Mutating a minibinder against a Bipolaris AA1-like protein

The target was an AA1-like domain-containing protein from the fungus Bipolaris, possibly one domain of the full protein. Its binding site was a surface of beta strands and adjoining loops.

Target sequence: MHFLTLTTLLATASAVPTLYQRSPVGHAEPILITDYSVRKTNGTIQNVNFHIHGFQARNVSCAAGPILSLPSEAVTCGASNYRFVLSPLNGTDPNQYDLSVYHQTGFASGKYATGTVPTYCVAGGLGPQDLQCNQIRQLGPYKLTLRS

The starting design was a minibinder of 76 residues: NESIVDRLLRVLEEKAKEPPKEGEENVIIPIMANLTKEQAEELERKLKEKGISDRVEFLKLVDGGYDLLFRRKPNQ

This is the structural model for those sequences.
Amino acid sequence: MHFLTLTTLLATASAVPTLYQRSPVGHAEPILITDYSVRKTNGTIQNVNFHIHGFQARNVSCAAGPILSLPSEAVTCGASNYRFVLSPLNGTDPNQYDLSVYHQTGFASGKYATGTVPTYCVAGGLGPQDLQCNQIRQLGPYKLTLRS
Amino acid sequence: NESIVDRLLRVLEEKAKEPPKEGEENVIIPIMANLTKEQAEELERKLKEKGISDRVEFLKLVDGGYDLLFRRKPNQ
């Protein structure tokens, strides 16, 4: 369903497509990540969800459906200037991922950081290949500091 | 009216000449331009002409556009 491909319908490719944030260009941006979750079935990510609280806005919803390969394509978080990519974690836990977050801060400029949100995985009910991995709420929001 | 591609090309040429500034620890600069496929192809051609195409990685967006990751040379 491509009803939301509004960018092609608007034909605004030559314009700078976003309102630039006037807050600190080139400065560190601490963000908080909350409600991070990944559902996996047979080794395939079925969805990923989380919220970003940063300089542009609070409670920015980020979500992607099935992710068929890693690193993922970049996903724009709603109508915000935040984007994310999931990547395989260099390590031993196949149920943990690196989360890269990008924030557009001006023309041809942005900040990013990469981190691994701690999760606890439980069975989804259909055997060991069906996992729901949720951010560990007892650790509080996950802090990530975006830098240029 | 200068095209967004030509504006980006000038910015990328300038960045290719610069070492990382104080406080910039990353060797990757995300440039979130949301180019169309046609614009990304045009920019890639022009980067090759300028000899800096190996410093740019295009990042495909799920919704069909392209951003850039620009690789700085490490500061020795």

In the starting complex, the binder's first helix lay against the target's Phe107. Its first strand and the following loop ran past the target's Tyr102, Gly110 and Tyr112, while its second strand hydrogen-bonded to the backbone of the target's Ala74, near Glu73 and Arg83. All structures and effects described here were computed, and none was confirmed by experiment. Each variant was compared with the parent sequence, meaning the best design up to that point.

A33V with N34I left the binder's predicted hold on the target tighter than in the starting design. In the binder's loop, Ala33 had made no steady contact and Asn34 had only grazed the target's Arg83. Val33 now packed against the target's Phe107, and Ile34 against Arg83. The binder shifted, and its Met32 gained a backbone hydrogen bond to the target's Ala108. Added nonpolar contact plausibly helped, though neither mutation could be credited alone. Both entered the parent sequence.

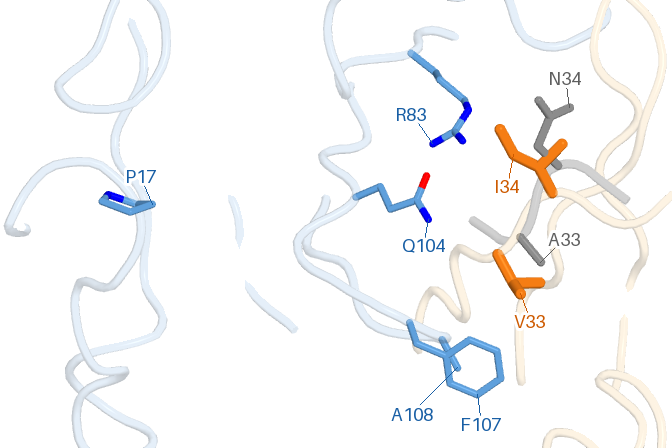
A33V and N34I, with old side chains in gray, new ones in orange, and target residues including Arg83 and Phe107 in blue. Only one of the repeated predictions is pictured each time, with dashes for its possible hydrogen bonds; the text counts only contacts that most of the models share.

All told, the V11I and I28K variant was predicted to bind more strongly. In the binder's helix, Ile11 reached the target's Phe107, which the shorter Val11 had not steadily touched. In the first strand, Lys28 gave up the packing of Ile28 on the target's Tyr112, but the pose shifted and the binder's Ile29 took over that contact. Fuller burial of Phe107 may have contributed. Both mutations were carried forward.

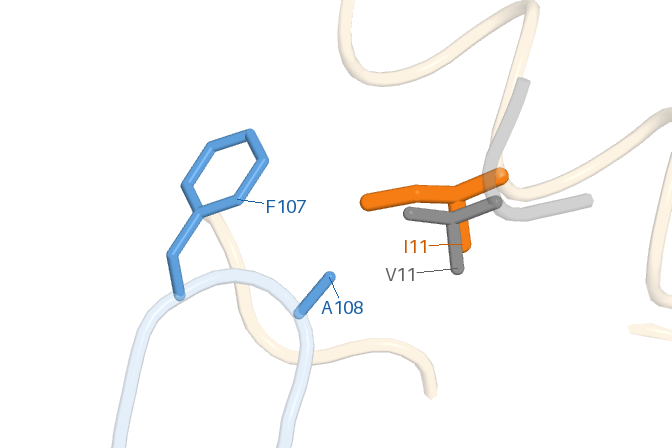
V11I beside the target's Phe107 and Ala108.

With the parent sequence as the baseline, V33A with I34D sharply lowered predicted affinity. The binder's Val33 had packed on the target's Phe107 and Ala108, whereas Ala33 only brushed Gln104. Asp34 replaced packing on the target's Arg83 with a salt bridge. An exposed ion pair competes with water and may not have repaid the lost nonpolar contact. The pair was dropped.

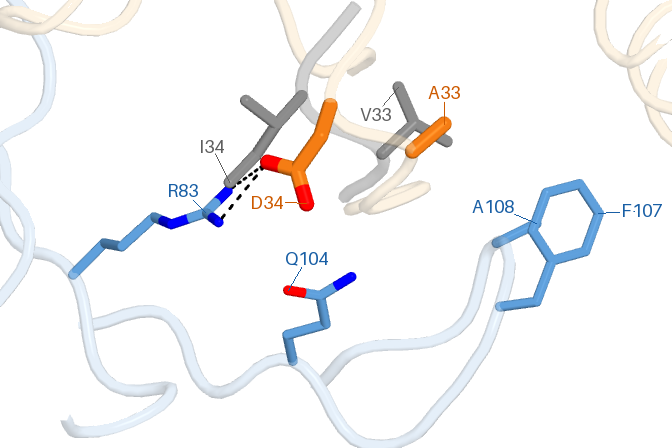
V33A and I34D with the target's Arg83, Gln104, Phe107 and Ala108.

Setting R7E with L61M against the parent sequence gave the parent a large advantage in predicted binding. Glu7 in the binder's helix still touched the target's Phe107, and Met61 in the second strand kept leucine's contacts with the target's Ala74 and Arg83. Elsewhere, the binder's Ile4 left Phe107 and its Met32 lost the bond to Ala108. Either mutation could have been responsible, and neither was kept.

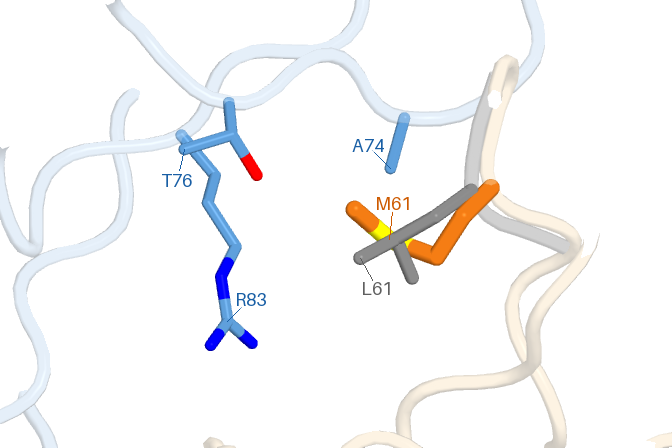
L61M near the target's Ala74, Thr76 and Arg83.

P30F with I34W left the modelled hold much looser. The binder's Pro30 had rested on the target's Tyr102 and Tyr112. Phe30 kept Tyr102, lost Tyr112 and bonded to the target's Gly110 backbone, while Trp34 scarcely reached Arg83. The binder's Met32 also lost Tyr102 and its Ala108 bond. The bulky rings may have unseated the stretch between them, and both were discarded.

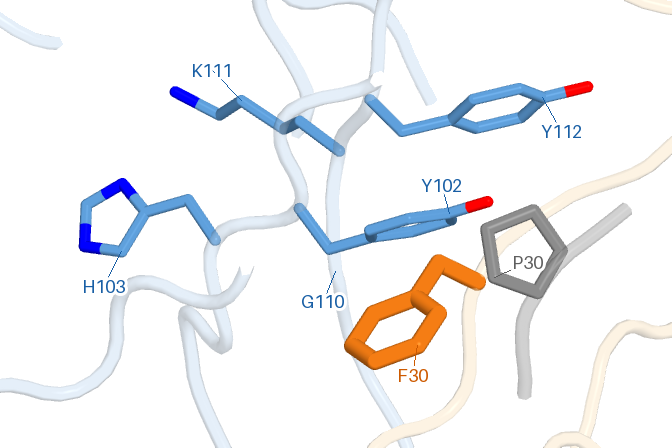
P30F among the target's Tyr102, Gly110 and Tyr112.

The V27W and I31V variant was expected to bind far more weakly. The binder's Val27 had skimmed the target's Tyr112, and Trp27 found no steady partner. Val31 preserved isoleucine's packing on the target's Ala108 and added backbone hydrogen bonds to Ala108 and Ser109, but the binder's Met32 lost its own Ala108 bond and Ile29 left Tyr112. The loop's bonding seemed rearranged rather than reinforced. The parent sequence stayed.

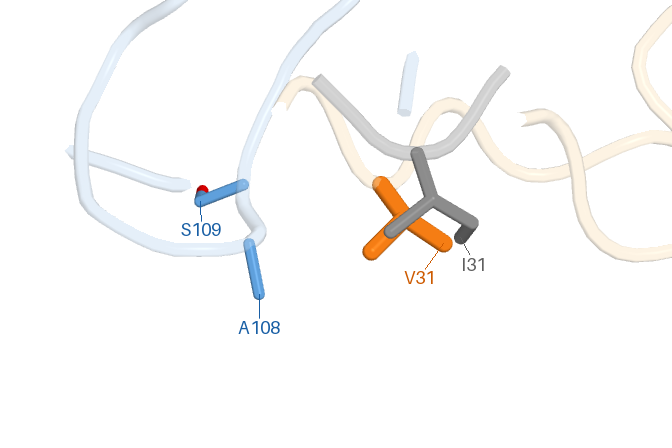
I31V beside the target's Ala108 and Ser109.

Relative to the parent sequence, R7Q greatly reduced computed affinity and was set aside. The binder's Arg7 had packed on the target's Phe107, which Gln7 hardly touched. Arginine offers a long aliphatic stem and a flat cationic tip, both suited to an aromatic ring. This lone mutation suggested that reach, charge or both mattered here.

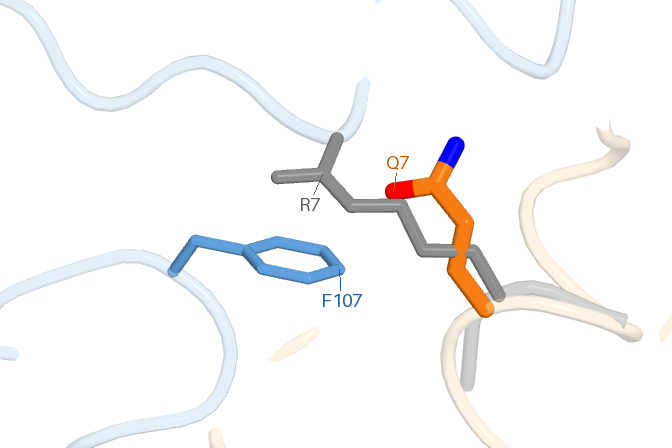
R7Q near the target's Phe107, with the old binder laid onto the new pose.

Between L9F and the parent sequence, predicted binding strongly favored the parent, which was retained. Neither side chain at this binder helix position contacted the target steadily. Yet the pose moved, separating the binder's Ile29 from the target's Tyr112 and Val33 from Ala108. The larger ring may have acted indirectly, by altering the binder's internal packing.

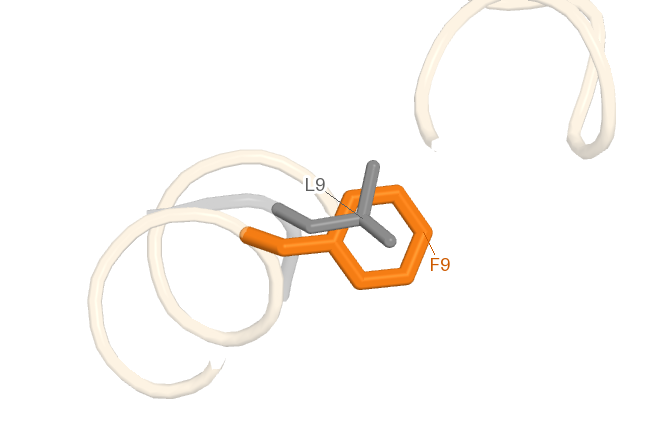
L9F, with no target residue close enough to be drawn.

R7H with I34M loosened the predicted grip considerably, and neither was adopted. The binder's His7 still packed on the target's Phe107, but Met34 made only glancing contact with Arg83, and Ile29 left the target's Tyr112. Histidine, like glutamate and glutamine, is shorter than arginine and lacks its dependable positive charge, though the second mutation confounded that reading.

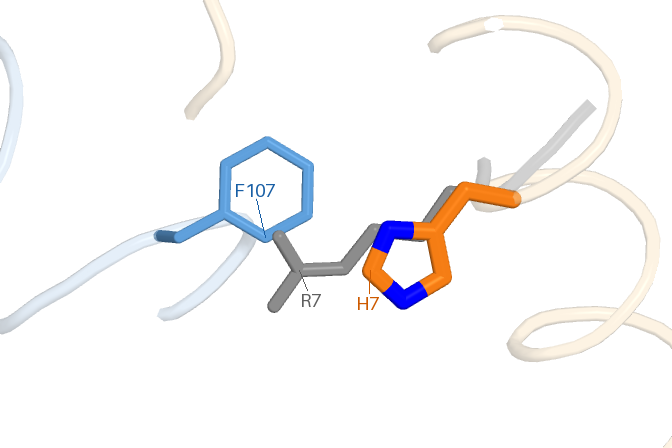
R7H beside the target's Phe107.

Overall, the K60H variant bound much more weakly in the model and was not kept. In the binder's second strand, His60 retained lysine's packing on the target's Glu73 and backbone bond to Ala74, and added a hydrogen bond to Glu73. These local contacts did not explain the decline. Farther away, the binder's Ile29 and Pro30 lost the target's Tyr112 and Tyr102, respectively.

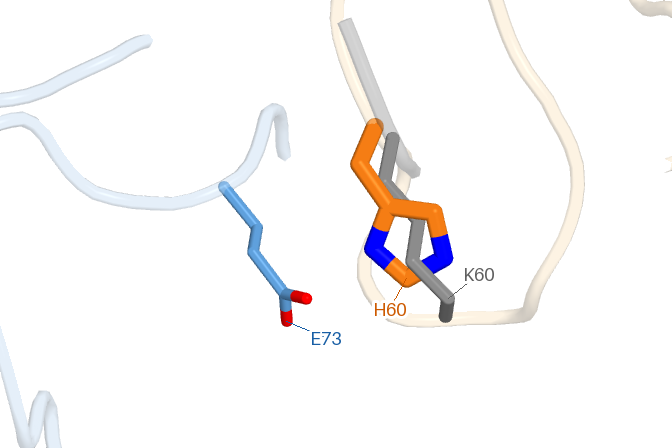
K60H beside the target's Glu73.

Taking the parent sequence as the baseline, R7E with D67G cut predicted affinity steeply. The binder's Glu7 again touched the target's Phe107, but Gly67 in the third strand erased the salt bridge from Asp67 to the target's Arg83. The pose shifted, and the binder's Met32 lost Tyr102 and its Ala108 bond. Losing the bridge was a plausible cost, inseparable here from replacing Arg7. Both mutations were dropped.

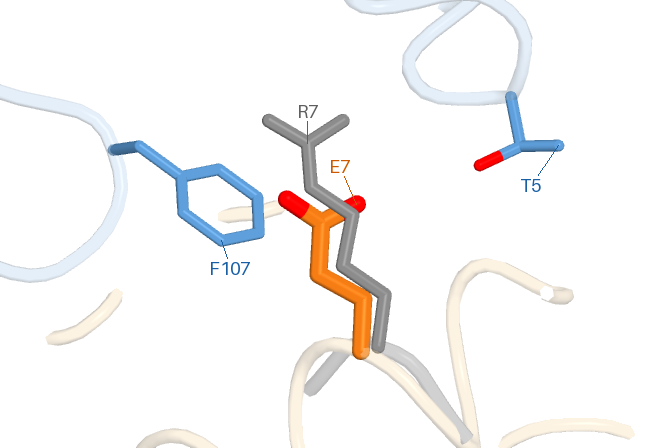
R7E with the target's Thr5 and Phe107, the old binder laid onto the new pose.

For L59F with K60R, the advantage in computed binding went to the parent sequence by a wide margin. The binder's Leu59 had packed on the target's Ala74 and Val85, and Phe59 exchanged Val85 for Tyr102. Arg60 kept lysine's contacts and added a salt bridge to the target's Glu73, while Ile29 again left Tyr112. As with histidine, an extra polar link from position 60 came with no net benefit. The parent stood.

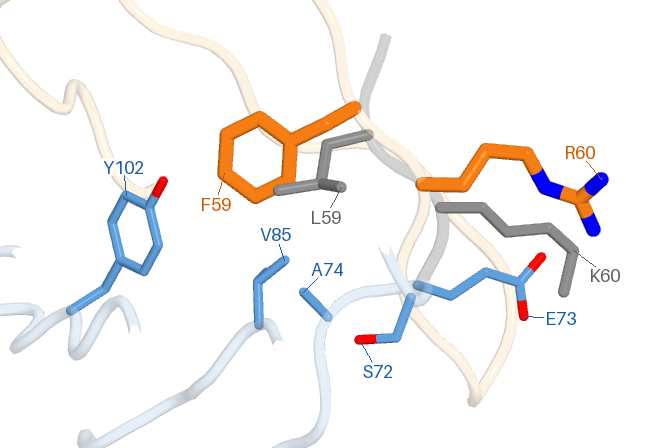
L59F and K60R with the target's Glu73, Ala74, Val85 and Tyr102.

V33K left the predicted hold far looser and was discarded. Lys33 in the binder's loop still reached the target's Phe107 but lost valine's contact with Ala108. The binder's Met32 lost its Ala108 bond too, and Ile4 left Phe107. Together with the alanine variants, this suggested that a compact, branched, nonpolar side chain fitted best.

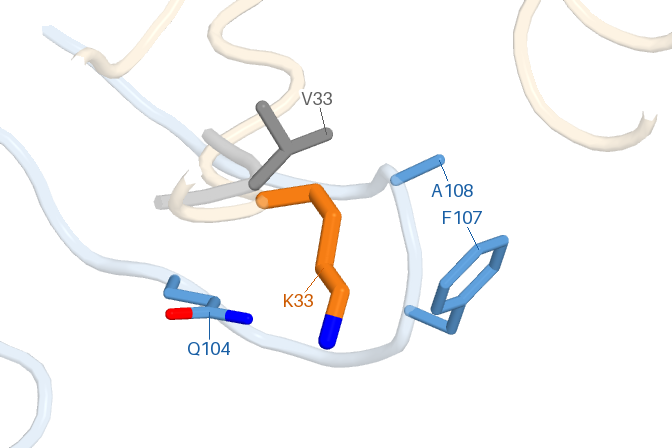
V33K near the target's Gln104, Phe107 and Ala108.

On balance, the L59N variant was predicted to bind much more weakly, so leucine stayed. Asn59 in the binder made no steady contact where leucine had covered the target's Ala74 and Val85, and the neighboring Lys60 lost its backbone bond to Ala74. A polar amide probably suited this nonpolar patch poorly, loosening the strand pairing beside it.

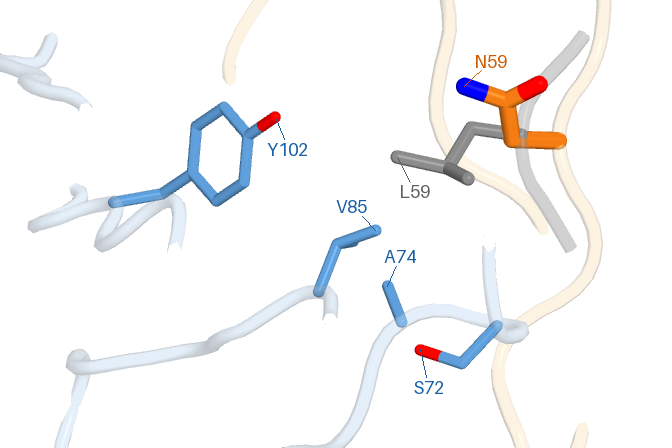
L59N near the target's Ala74, Val85 and Tyr102.

Compared with the parent sequence, M32D lowered expected affinity drastically and was not retained. The binder's Met32 had nestled among the target's Arg83, Tyr102, His103, Gln104 and Gly110, with its backbone bonded to Gln104 and Ala108. With aspartate, the complex could not be modelled confidently, so no new contacts could be assigned. A short, charged side chain was presumably a poor substitute for flexible, nonpolar methionine.

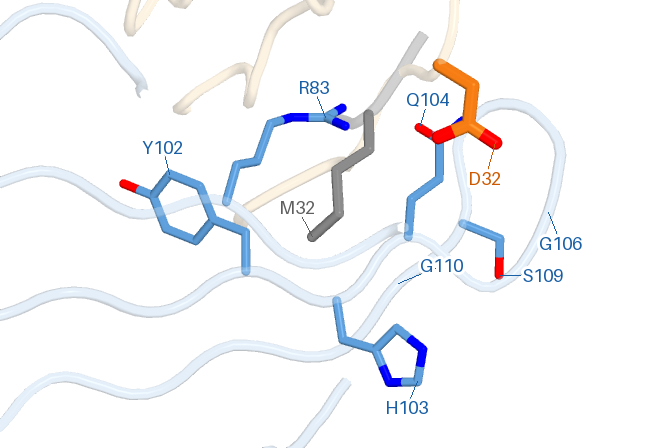
M32D with the target's Arg83, Tyr102, His103 and Gln104, the variant laid onto the earlier design's pose.

Weighing I29R with L61W against the parent sequence put the parent far ahead in predicted binding. The binder's Ile29 had packed on the target's Tyr112, and Leu61 on Ala74 and Arg83. No reliable placement emerged for the variant. Added charge at one strand or bulk at the other could have disrupted the fit, and both mutations were dropped.

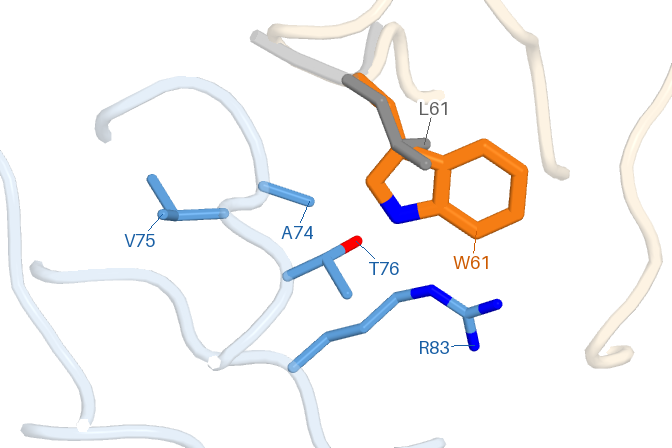
L61W near the target's Ala74, Thr76 and Arg83.

I31V with D67E made the modelled hold much looser, and neither was kept. The binder's Val31 still packed on the target's Ala108, and Glu67 preserved the salt bridge to Arg83 while adding packing. Only the contact between the binder's Leu59 and the target's Val85 disappeared. So small a change did not readily explain so large a decline.

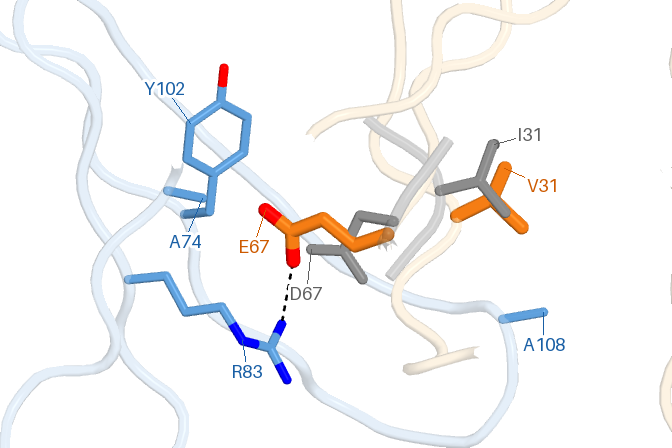
I31V and D67E with the target's Ala74, Arg83, Tyr102 and Ala108.

All told, the V27K variant was predicted to bind more strongly. Val27 in the binder's loop had just grazed the target's Tyr112, and Lys27 made no steady contact. However, the binder's Met32 gained packing on the target's Ala108, Ser109 and Lys111. The benefit was probably indirect, perhaps because lysine, unlike valine or tryptophan, favored the solvent and let the following stretch settle. V27K joined the parent sequence.

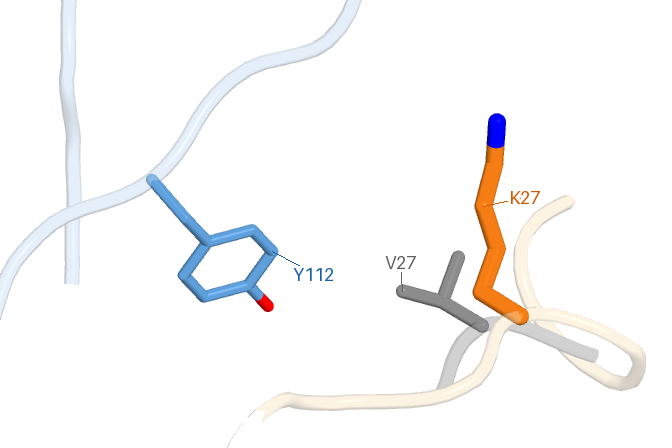
V27K near the target's Tyr112.

That variant was the best overall, combining V11I, V27K, I28K, A33V and N34I. It had a confidently modelled interface and far stronger predicted binding than the starting design.

Final sequence: NESIVDRLLRILEEKAKEPPKEGEENKKIPIMVILTKEQAEELERKLKEKGISDRVEFLKLVDGGYDLLFRRKPNQ

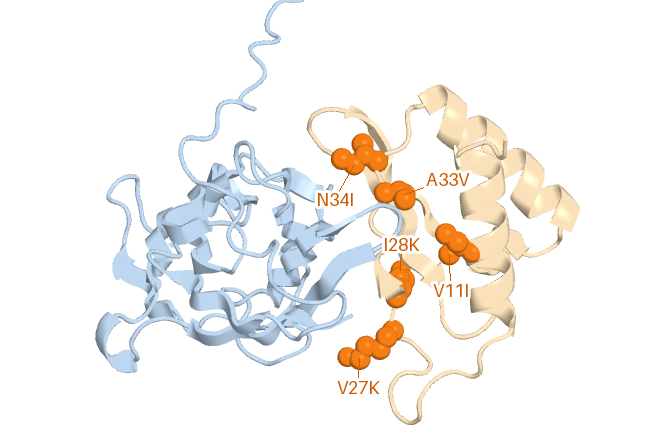
The whole final complex, with the target pale blue, the binder pale orange, and side chains differing from the start as orange spheres.

The predictions favored a binder that surrounded the target's Phe107 with Ile4, Arg7, Leu8, Ile11 and Val33, keeping a long cationic side chain at position 7 and a compact nonpolar one at 33. The binder's Met32 sat centrally, packing on the target's Tyr102 to Gln104 and Ala108 to Tyr112. Beside it, the binder's Ile29 and Pro30 covered the target's Tyr112, a contact Ile29 lost in many weaker variants, and Ile31 met Ala108. The binder's second strand supplied nonpolar Leu59 and Leu61 and backbone bonds from Lys60 and Val62 to the target's Ala74, while Asp67 paired with the target's Arg83. Lysine was accommodated at binder positions 27 and 28, off the interface, and Ile34 ended without steady packing, leaving its role uncertain.

The predictions disfavored charge at binder positions 32 and 33, a polar residue at 59, and replacement of Arg7 or Lys60 by the residues tried. Every variant that introduced phenylalanine or tryptophan fared much worse, although most carried a second mutation. A new salt bridge or hydrogen bond was no assurance of improvement, and the favored designs kept their close nonpolar packing on Phe107, Tyr102 and Tyr112 of the target.